# A two-helix minibinder for a Salinarimonas soli response regulator

A tryptophan, set in a helix near several leucines and prolines, is the landmark of this site on a response regulator from Salinarimonas soli. The labels of stronger and weaker binding used here rest on computed structures and their assessment, so neither structures nor outcomes are measured.

Target, possibly one domain of the protein: MTVTVLFVEDDPDLRDVIAYELDLAGFKVLTAGTGEEALEILRERPGAVDWLFTDIRLPGLIDGWRVADEFRFTYPLRPVIFATGAAQERSRDMIESLFMRKPYRASEIVSAFHVLREGWFSCGDDVEALRHIKQRPLGPKLSWAPPGEEPAVAGWKA

Starting binder: SKKDEKLIKEKQEIAQILLAMVSALKKIYEEYSDALSPGQKKSIRVAIMELLSIYIEVMLEKNALQ

Co-folded model of the target and the binder:
């Protein structure tokens, strides 16, 4: 199955390079240079976008938060991946999104997207997947990383 | 190395558990939606994405060992 990504990036050179690399990796990529253009794509092609990949800061009046709100309103379980800078590292509490820390290389994006695609199709809705959980519980405290740690690979922690 | 082989296996096991948890949360969200408050629904969506984030990190680390 082909995953369709809406990639929202205002730098035309970066937008073209990343879209090209994702296309070579087997993703269908729709691009937008502004939040307004992204919203137009979402409204004109309902259901066509599987994942939203967007900068938070965009030119004009519509930022990445607003594009994500529109996307999640209709498709609440479809991934949103934000590209964030150091100054925007701190996310708001209870944000149902994935984050990729800038700066990144196209190869880091492709690597992360391959892994996400593999997991996305492997999850299924089959409860029997739980039968393979070992007798080592995750524990009552699910604390993995201190706040503010820099991701080492593809904008995620190493 | 033999140390790397054990670590690769453990990371794969962790990744499978994380995906199973995501699958269970998606089932709750989709099949029991009417029994959940809007706040509970948001919390489940957040949990799904946090688990996927950890899954991605673990798998990237595993792949770097290979």
């Amino acid at each position: 199955m082909t995953v369709t990504v809406l990639f929202v990036e205002d730098d035309p050179d970066l937008r073209d390079v990343i879209a090209y690399e994702l296309d070579l990796a087997g993703f269908k990529v729709l691009t937008a240079g502004t939040g307004e253009e992204a919203l137009e794509i979402l409204r004109e092609r309902p259901g066509a976008v599987d994942w939203l990949f967007t900068d938070i800061r965009l030119p004009g009046l519509i930022d990445g938060w607003r594009v994500a709100d529109e996307f999640r309103f209709t498709y609440p379980l479809r991934p949103v991946i934000f590209a964030t800078g150091a100054a925007q590292e701190r996310s708001r509490d209870m944000i149902e999104s994935l984050f990729m820390r800038k700066p990144y290389r196209a190869s880091e994006i492709v690597s992360a997207f391959h892994v996400l695609r593999e997991g996305w199709f492997s999850c299924g809705d089959d409860v029997e997947a739980l039968r393979h959980i070992k007798q080592r519980p995750l524990g009552p405290k699910l604390s993995w990383a201190p706040p503010g740690e820099e991701p080492a690979v593809a904008g995620w922690k190493a | 190395s033999k140390k790397d082989e054990k670590l690769i296996k453990e990371k794969q096991e962790i990744a499978q558990i994380l995906l199973a948890m995501v699958s269970a949360l998606k089932k709750i969200y989709e099949e029991y939606s009417d029994a959940l408050s809007p706040g509970q629904k948001k919390s489940i969506r957040v949990a799904i994405m946090e688990l996927l984030s950890i899954y991605i990190e673990v798998m990237l680390e595993k792949n770097a060992l290979q």

The binder has 66 residues, and any higher number, such as Trp120, belongs to the target. Each mutant is made from the parent sequence, meaning the best design so far, and compared with it.

## Around the target's Leu77 and Ala129

Assuming Y29D+S43A were built, would it bind better than the parent sequence? Probably not; it is predicted to fall far short. The binder's Tyr29, in helix 1, rests on Pro76 and Leu77, whereas Asp29 reaches only Leu77. Ala43, in helix 2, loses serine's faint contact with Met94. Arg45's salt bridge and Tyr55's hydrogen bonds to the target backbone also disappear, despite new contacts with Trp120. A small charged group plausibly suits this nonpolar patch less than a ring does.

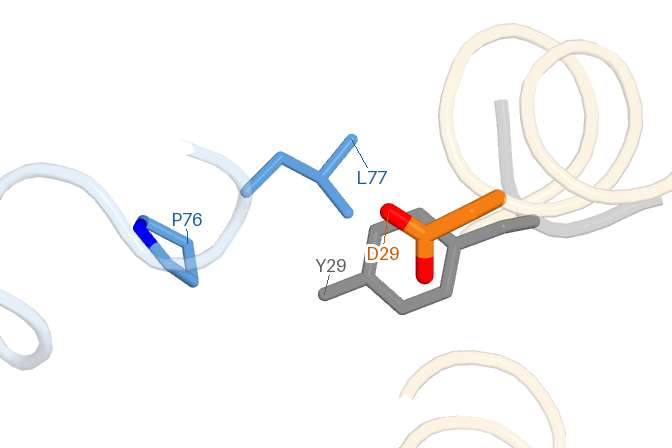
Y29D beside the target's Pro76 and Leu77, with the old side chain gray, the new one orange and target residues blue. Dashes in these pictures mark polar contacts in a single prediction; some don't hold up in repeat predictions, and the text doesn't count them.

How does E13K+I48T affect the predicted favourability of binding? It drops sharply. Position 13 makes no lasting target contact with either charge, and position 48 only grazes Leu77 as isoleucine or threonine. Leu77 trades the binder's Arg45 for Met49, but such small changes do not explain the loss.

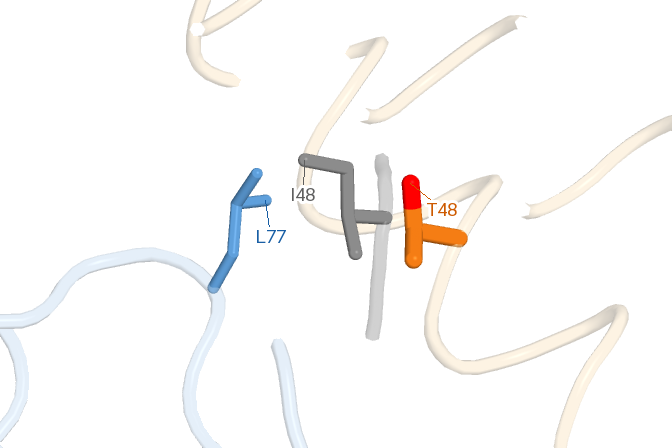
I48T beside the target's Leu77.

Does A20K+M59N bring about stronger binding? No, predicted binding weakens. The binder's Ala20 fits against Ala129 and Leu130, while Lys20 holds neither. Asn59 still meets Val115, though with a polar side chain. The binder shifts, losing Leu52's contact with Trp120 and hydrogen bonds from Ser23 and Tyr55. Lysine may be too long for this spot.

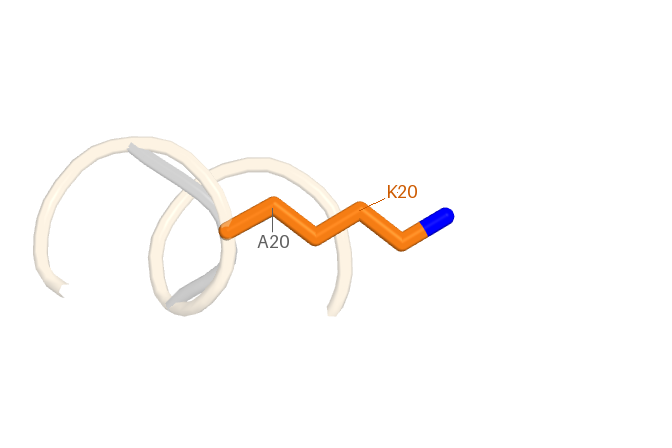
A20K, with the old binder laid onto the new pose and no target residue near enough to draw.

## The target's Cys123, Trp120 and their neighbours

Would I17E+S23G, if built, beat the parent sequence? Most likely, yes. In helix 1, position 17 exchanges nonpolar contact with Ile133 for a salt bridge to Arg136. Gly23 gives up serine's hydrogen bond to the Cys123 backbone and only brushes Cys123 and Val127. The new charge pair may outweigh that loss, or glycine may ease the fit. Both mutations are carried forward.

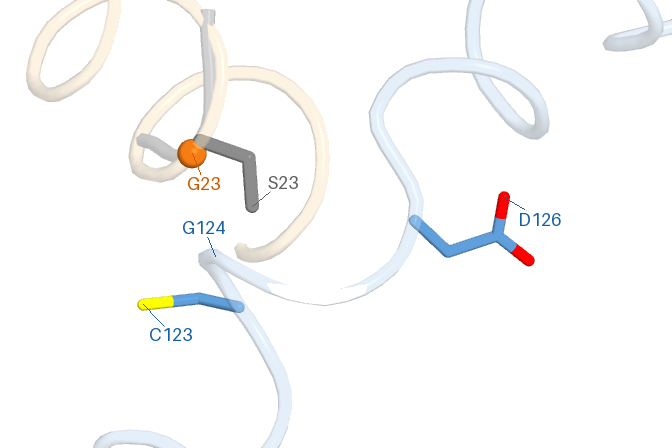
S23G beside the target's Cys123, Gly124 and Asp126.

What does M21R+L52V do to the favourability of binding? It goes up in the prediction. The binder's Met21 has no steady partner, but Arg21 lies against Leu138. The shorter Val52 keeps Trp120 and exchanges Leu116 for Leu98. As the binder shifts, Ile48 settles on Trp120, Lys26 hydrogen-bonds to that residue's backbone, and Leu25 reaches Trp144. A closer fit around Trp120 may offset lost contacts from Ala20 to Leu130 and Val46 to Glu96. Both mutations join the parent sequence.

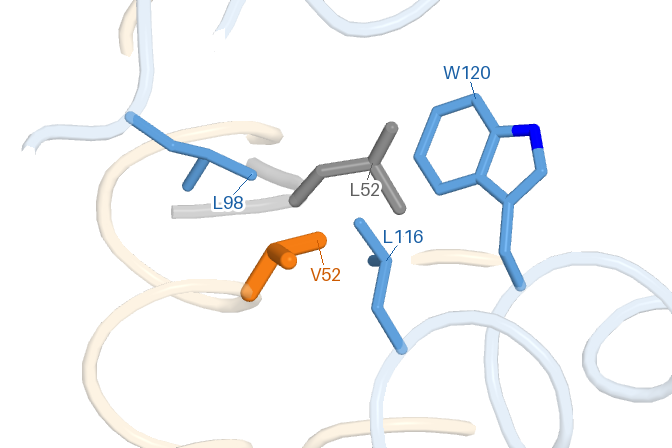
L52V among the target's Leu98, Leu116 and Trp120.

Does M49F+E50D strengthen binding? Yes, stronger binding is predicted. Phe49, in helix 2, keeps methionine's contacts with Glu96, Ser97, Leu98 and Trp120 and adds Pro79. Asp50 loses glutamate's light touch on Ile95. The pose moves, separating Leu25 from Trp144 and Tyr29 from Pro76. A broad ring probably fills this largely nonpolar space better, although neither mutation is tested alone. Both are kept.

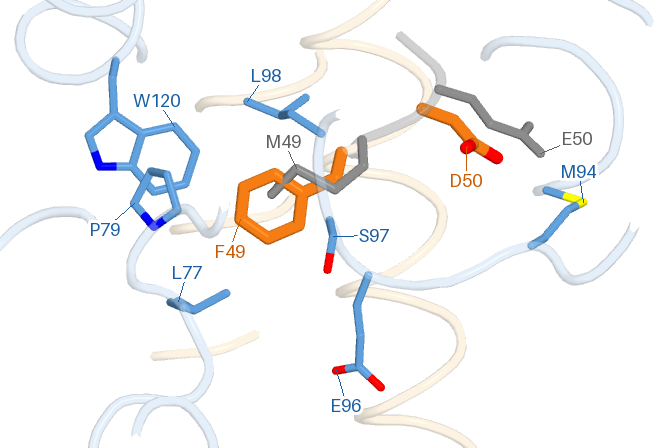
M49F+E50D near the target's Pro79, Met94, Glu96, Leu98 and Trp120.

## The target's Glu96 loop and the flanks of the site

Assuming K27R+D50W were made, would it outdo the parent sequence? Probably not; it is predicted to be far weaker, with no dependable placement on the target. In the parent sequence, Lys27 just reaches Gly124 and Asp50 has no steady contact. Tryptophan might crowd the nearby target loop, but the uncertain structure cannot establish that.

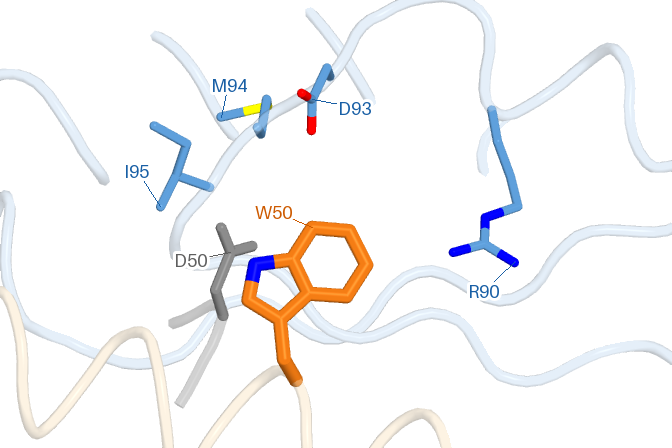
D50W near the target's Arg90, Asp93, Met94 and Ile95.

How is the favourability of binding affected by L18F+K42V? The computed result is a steep fall, and the binder docks differently. Phe18 finds Trp144, where leucine had no partner. Position 42 leaves Glu96, and as valine it meets Ala129 and Ile133. The added nonpolar surface may encourage this other, poorer arrangement.

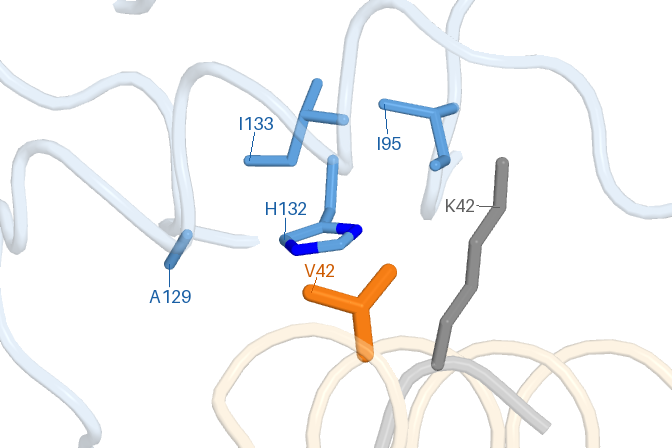
K42V near the target's Ile95, Ala129, His132 and Ile133, with the old binder laid onto the new pose.

Does I48V+Y55N give stronger binding? No, predicted binding weakens greatly, and the model cannot place the binder reliably. In the parent sequence, Ile48 lies on Trp120 and Tyr55 covers Val115 and Gly119. Both replacements are smaller, so they probably cover less of this target helix. Glycine, having no side chain, leaves a flat surface well suited to a ring.

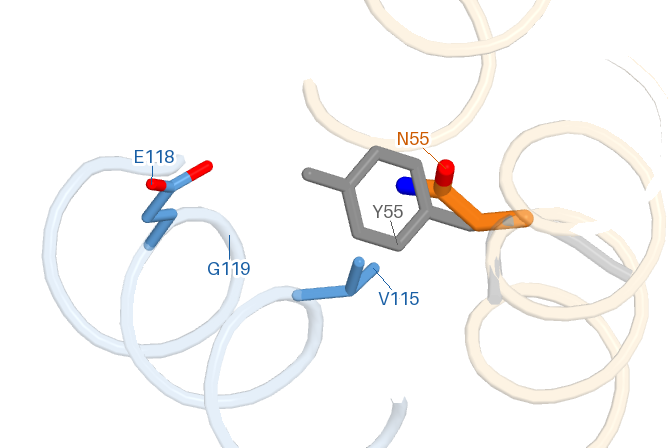
Y55N near the target's Val115, Glu118 and Gly119, with the mutant laid onto the earlier pose.

If I28L+Q40R were built, would it beat the parent sequence? Probably not; they are expected to be about even, so the parent sequence stays. Neither binder position holds the target before or after. A shift parts Ala20 from Ala129 and Arg21 from Leu138, apparently at little cost.

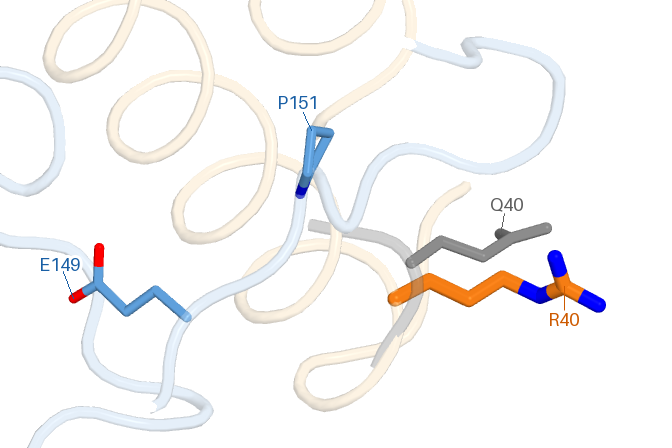
Q40R with the target's Glu149 and Pro151.

What happens to the favourability of binding with E30R+K42R? It is essentially unaffected in the prediction, and neither mutation is kept. Position 30 moves from grazing Leu77 to grazing Leu130. Where Lys42 simply leans on Glu96, Arg42 forms a salt bridge with it and a hydrogen bond to the Met94 backbone. The Ala129 and Leu138 contacts are again lost. Exposed polar bonds compete with water, which may explain the lack of net gain.

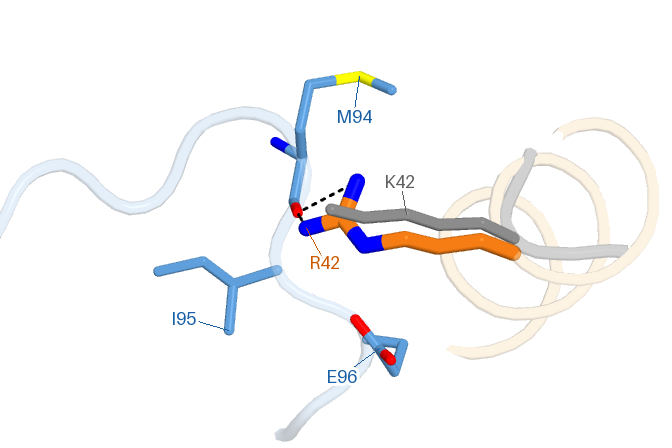
K42R beside the target's Met94, Ile95 and Glu96, with the old binder laid onto the new pose.

## The target's Val115 helix and the surrounding contacts

Does L19Y+L51K bring about stronger binding? No, it is predicted to be much weaker. The binder's Leu19 sits on Gly119 and Cys123, whereas Tyr19 meets Val115 and Glu118 in a different binding arrangement. Position 51 has no steady target contact either way. Tyrosine may be too bulky for leucine's place, though Lys51 could also disturb the binder's own fold.

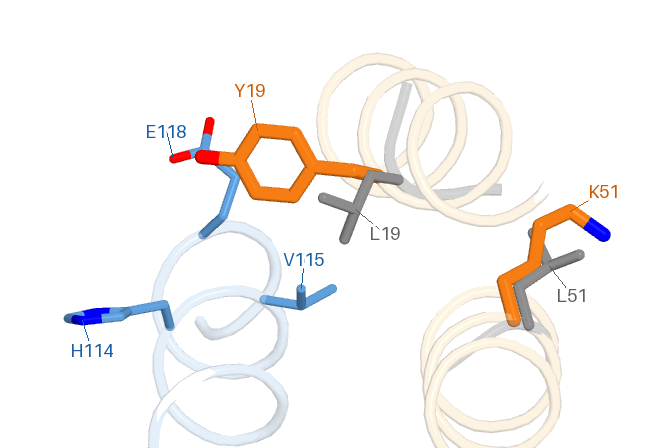
L19Y+L51K with the target's His114, Val115 and Glu118, the old binder laid onto the new pose.

Assuming G23D+L60A were built, would it surpass the parent sequence? Probably not; the prediction puts it far behind and offers no trustworthy pose. The binder's Gly23 lightly touches Cys123 and Gly124, and Leu60 covers Ser111 and Ala112. Aspartate adds bulk and charge at one site while alanine removes nonpolar surface at the other, so either could be responsible.

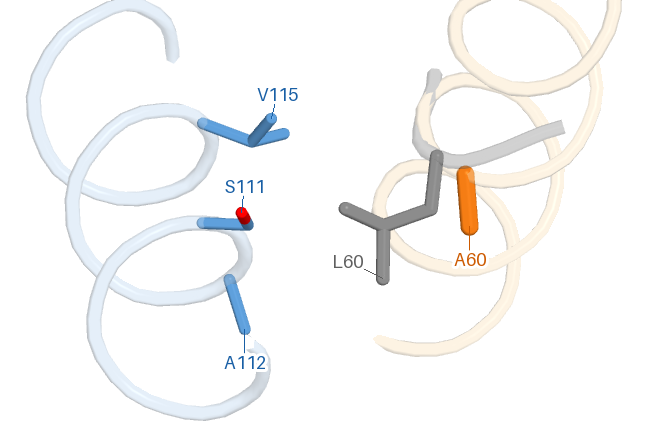
L60A near the target's Ser111, Ala112 and Val115, with the mutant laid onto the earlier pose.

How does R21I+R45I affect the favourability of binding? It is predicted to go down. The binder's Arg21 spans Ile133 and Leu138, but Ile21 only skims Ile133. Ile45 still touches Pro76 and Glu96, yet loses Leu77 and the Glu96 salt bridge. Tyr55 gains a hydrogen bond to the Val115 backbone in the shifted pose. Isoleucine seems unable to replace arginine's combination of reach and charge.

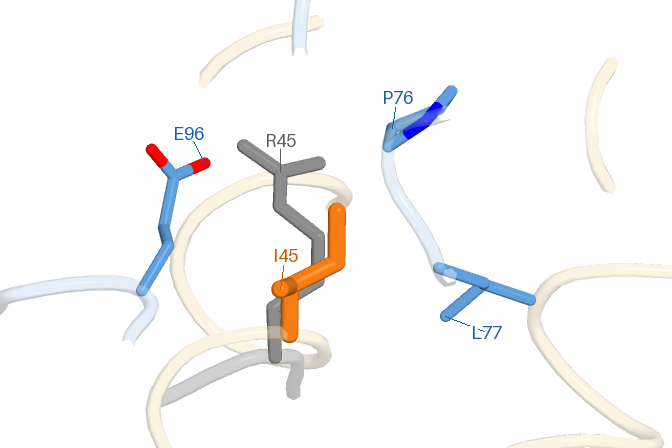
R45I beside the target's Pro76, Leu77 and Glu96.

Does R21K+I56T tighten binding? No, modelled binding weakens. Lys21 keeps the charge but loses Ile133 and Leu138. The binder's Ile56 touches Ala112, Val115 and Leu116, while Thr56 retains only Val115. The binder shifts and Ala20 leaves Ala129. A smaller, more polar residue at 56 is probably a poor match for that hydrophobic patch.

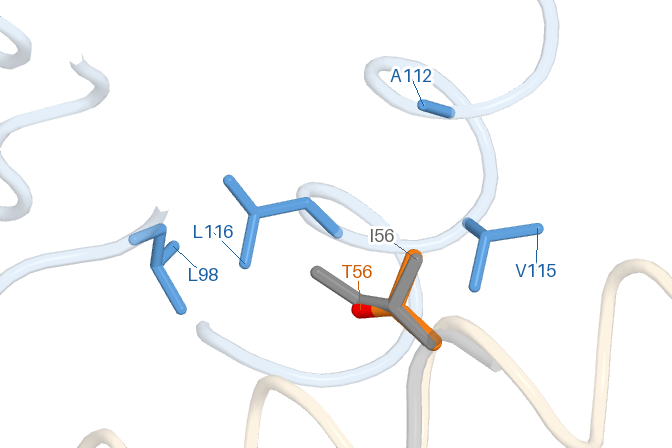
I56T among the target's Leu98, Ala112, Val115 and Leu116.

Would I14R+F49L, once built, beat the parent sequence? Probably not; it is expected to be far worse, and its position on the target is uncertain. The binder's Ile14 has no steady target contact, while Phe49 stretches from Pro79 across Glu96, Ser97 and Leu98 to Trp120. Leucine may lack both phenylalanine's breadth and methionine's reach, though Arg14 might instead unsettle the fold.

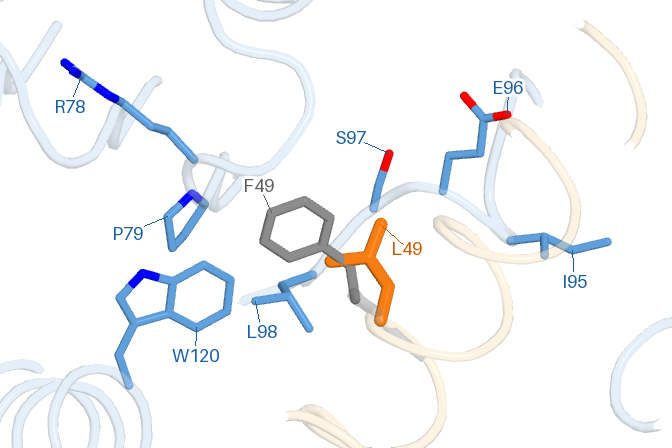
F49L near the target's Pro79, Glu96, Ser97, Leu98 and Trp120.

How is the favourability of binding affected by A20G+L51I? It falls heavily in the prediction. Gly20 loses alanine's contact with Ala129, position 51 stays off the target, and the pose shifts. Other mutants shed the Ala129 contact harmlessly, so contacts alone do not explain this. Glycine and branched isoleucine may weaken the binder's helices.

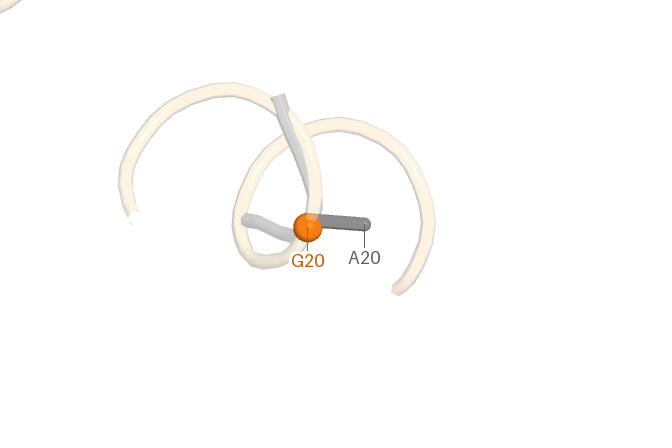
A20G, with the old binder laid onto the new pose and no target residue within drawing range.

## The interface as a whole

The best design carries I17E+M21R+S23G+M49F+E50D+L52V. It is predicted to bind far better than the starting binder, with a confidently modelled interface.

Final binder: SKKDEKLIKEKQEIAQELLARVGALKKIYEEYSDALSPGQKKSIRVAIFDLVSIYIEVMLEKNALQ

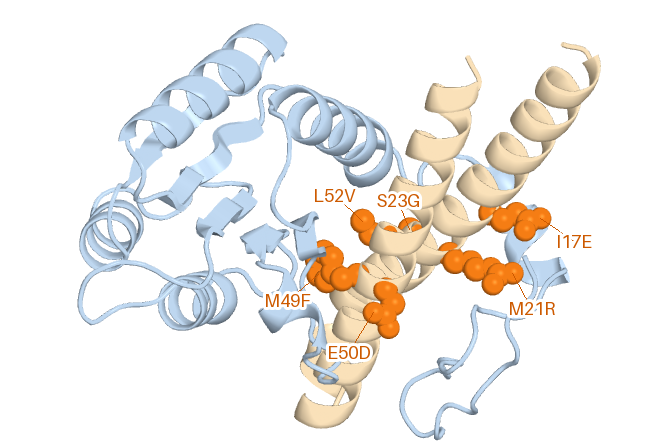
The final complex, with the target pale blue, the binder pale orange and side chains that differ from the start as orange spheres.

Because the mutations come in pairs, preferences at single positions remain inferences. The predictions favor a hydrophobic face on the binder's helix 2. Ile48, the aromatic Phe49 and the compact Val52 gather around Trp120, while Tyr55, Ile56, Met59 and Leu60 cover the target helix from Ser111 to Gly119.

On helix 1, they favor leucine at 19, alanine at 20, glycine at 23 and an aromatic ring at 29, with Lys26 reaching the Trp120 backbone. Long charged side chains suit the edges: Glu17 for Arg136, Arg45 for Glu96, and Arg21 lying along Ile133 and Leu138.

The predictions argue against shrinking the hydrophobic side chains at 48, 49, 55, 56 and 60 or making them polar, and against adding bulk at 19, 20, 23 or 50. Extra polar bonds at the rim need not help, and even positions off the interface, such as 14 and 51, call for caution.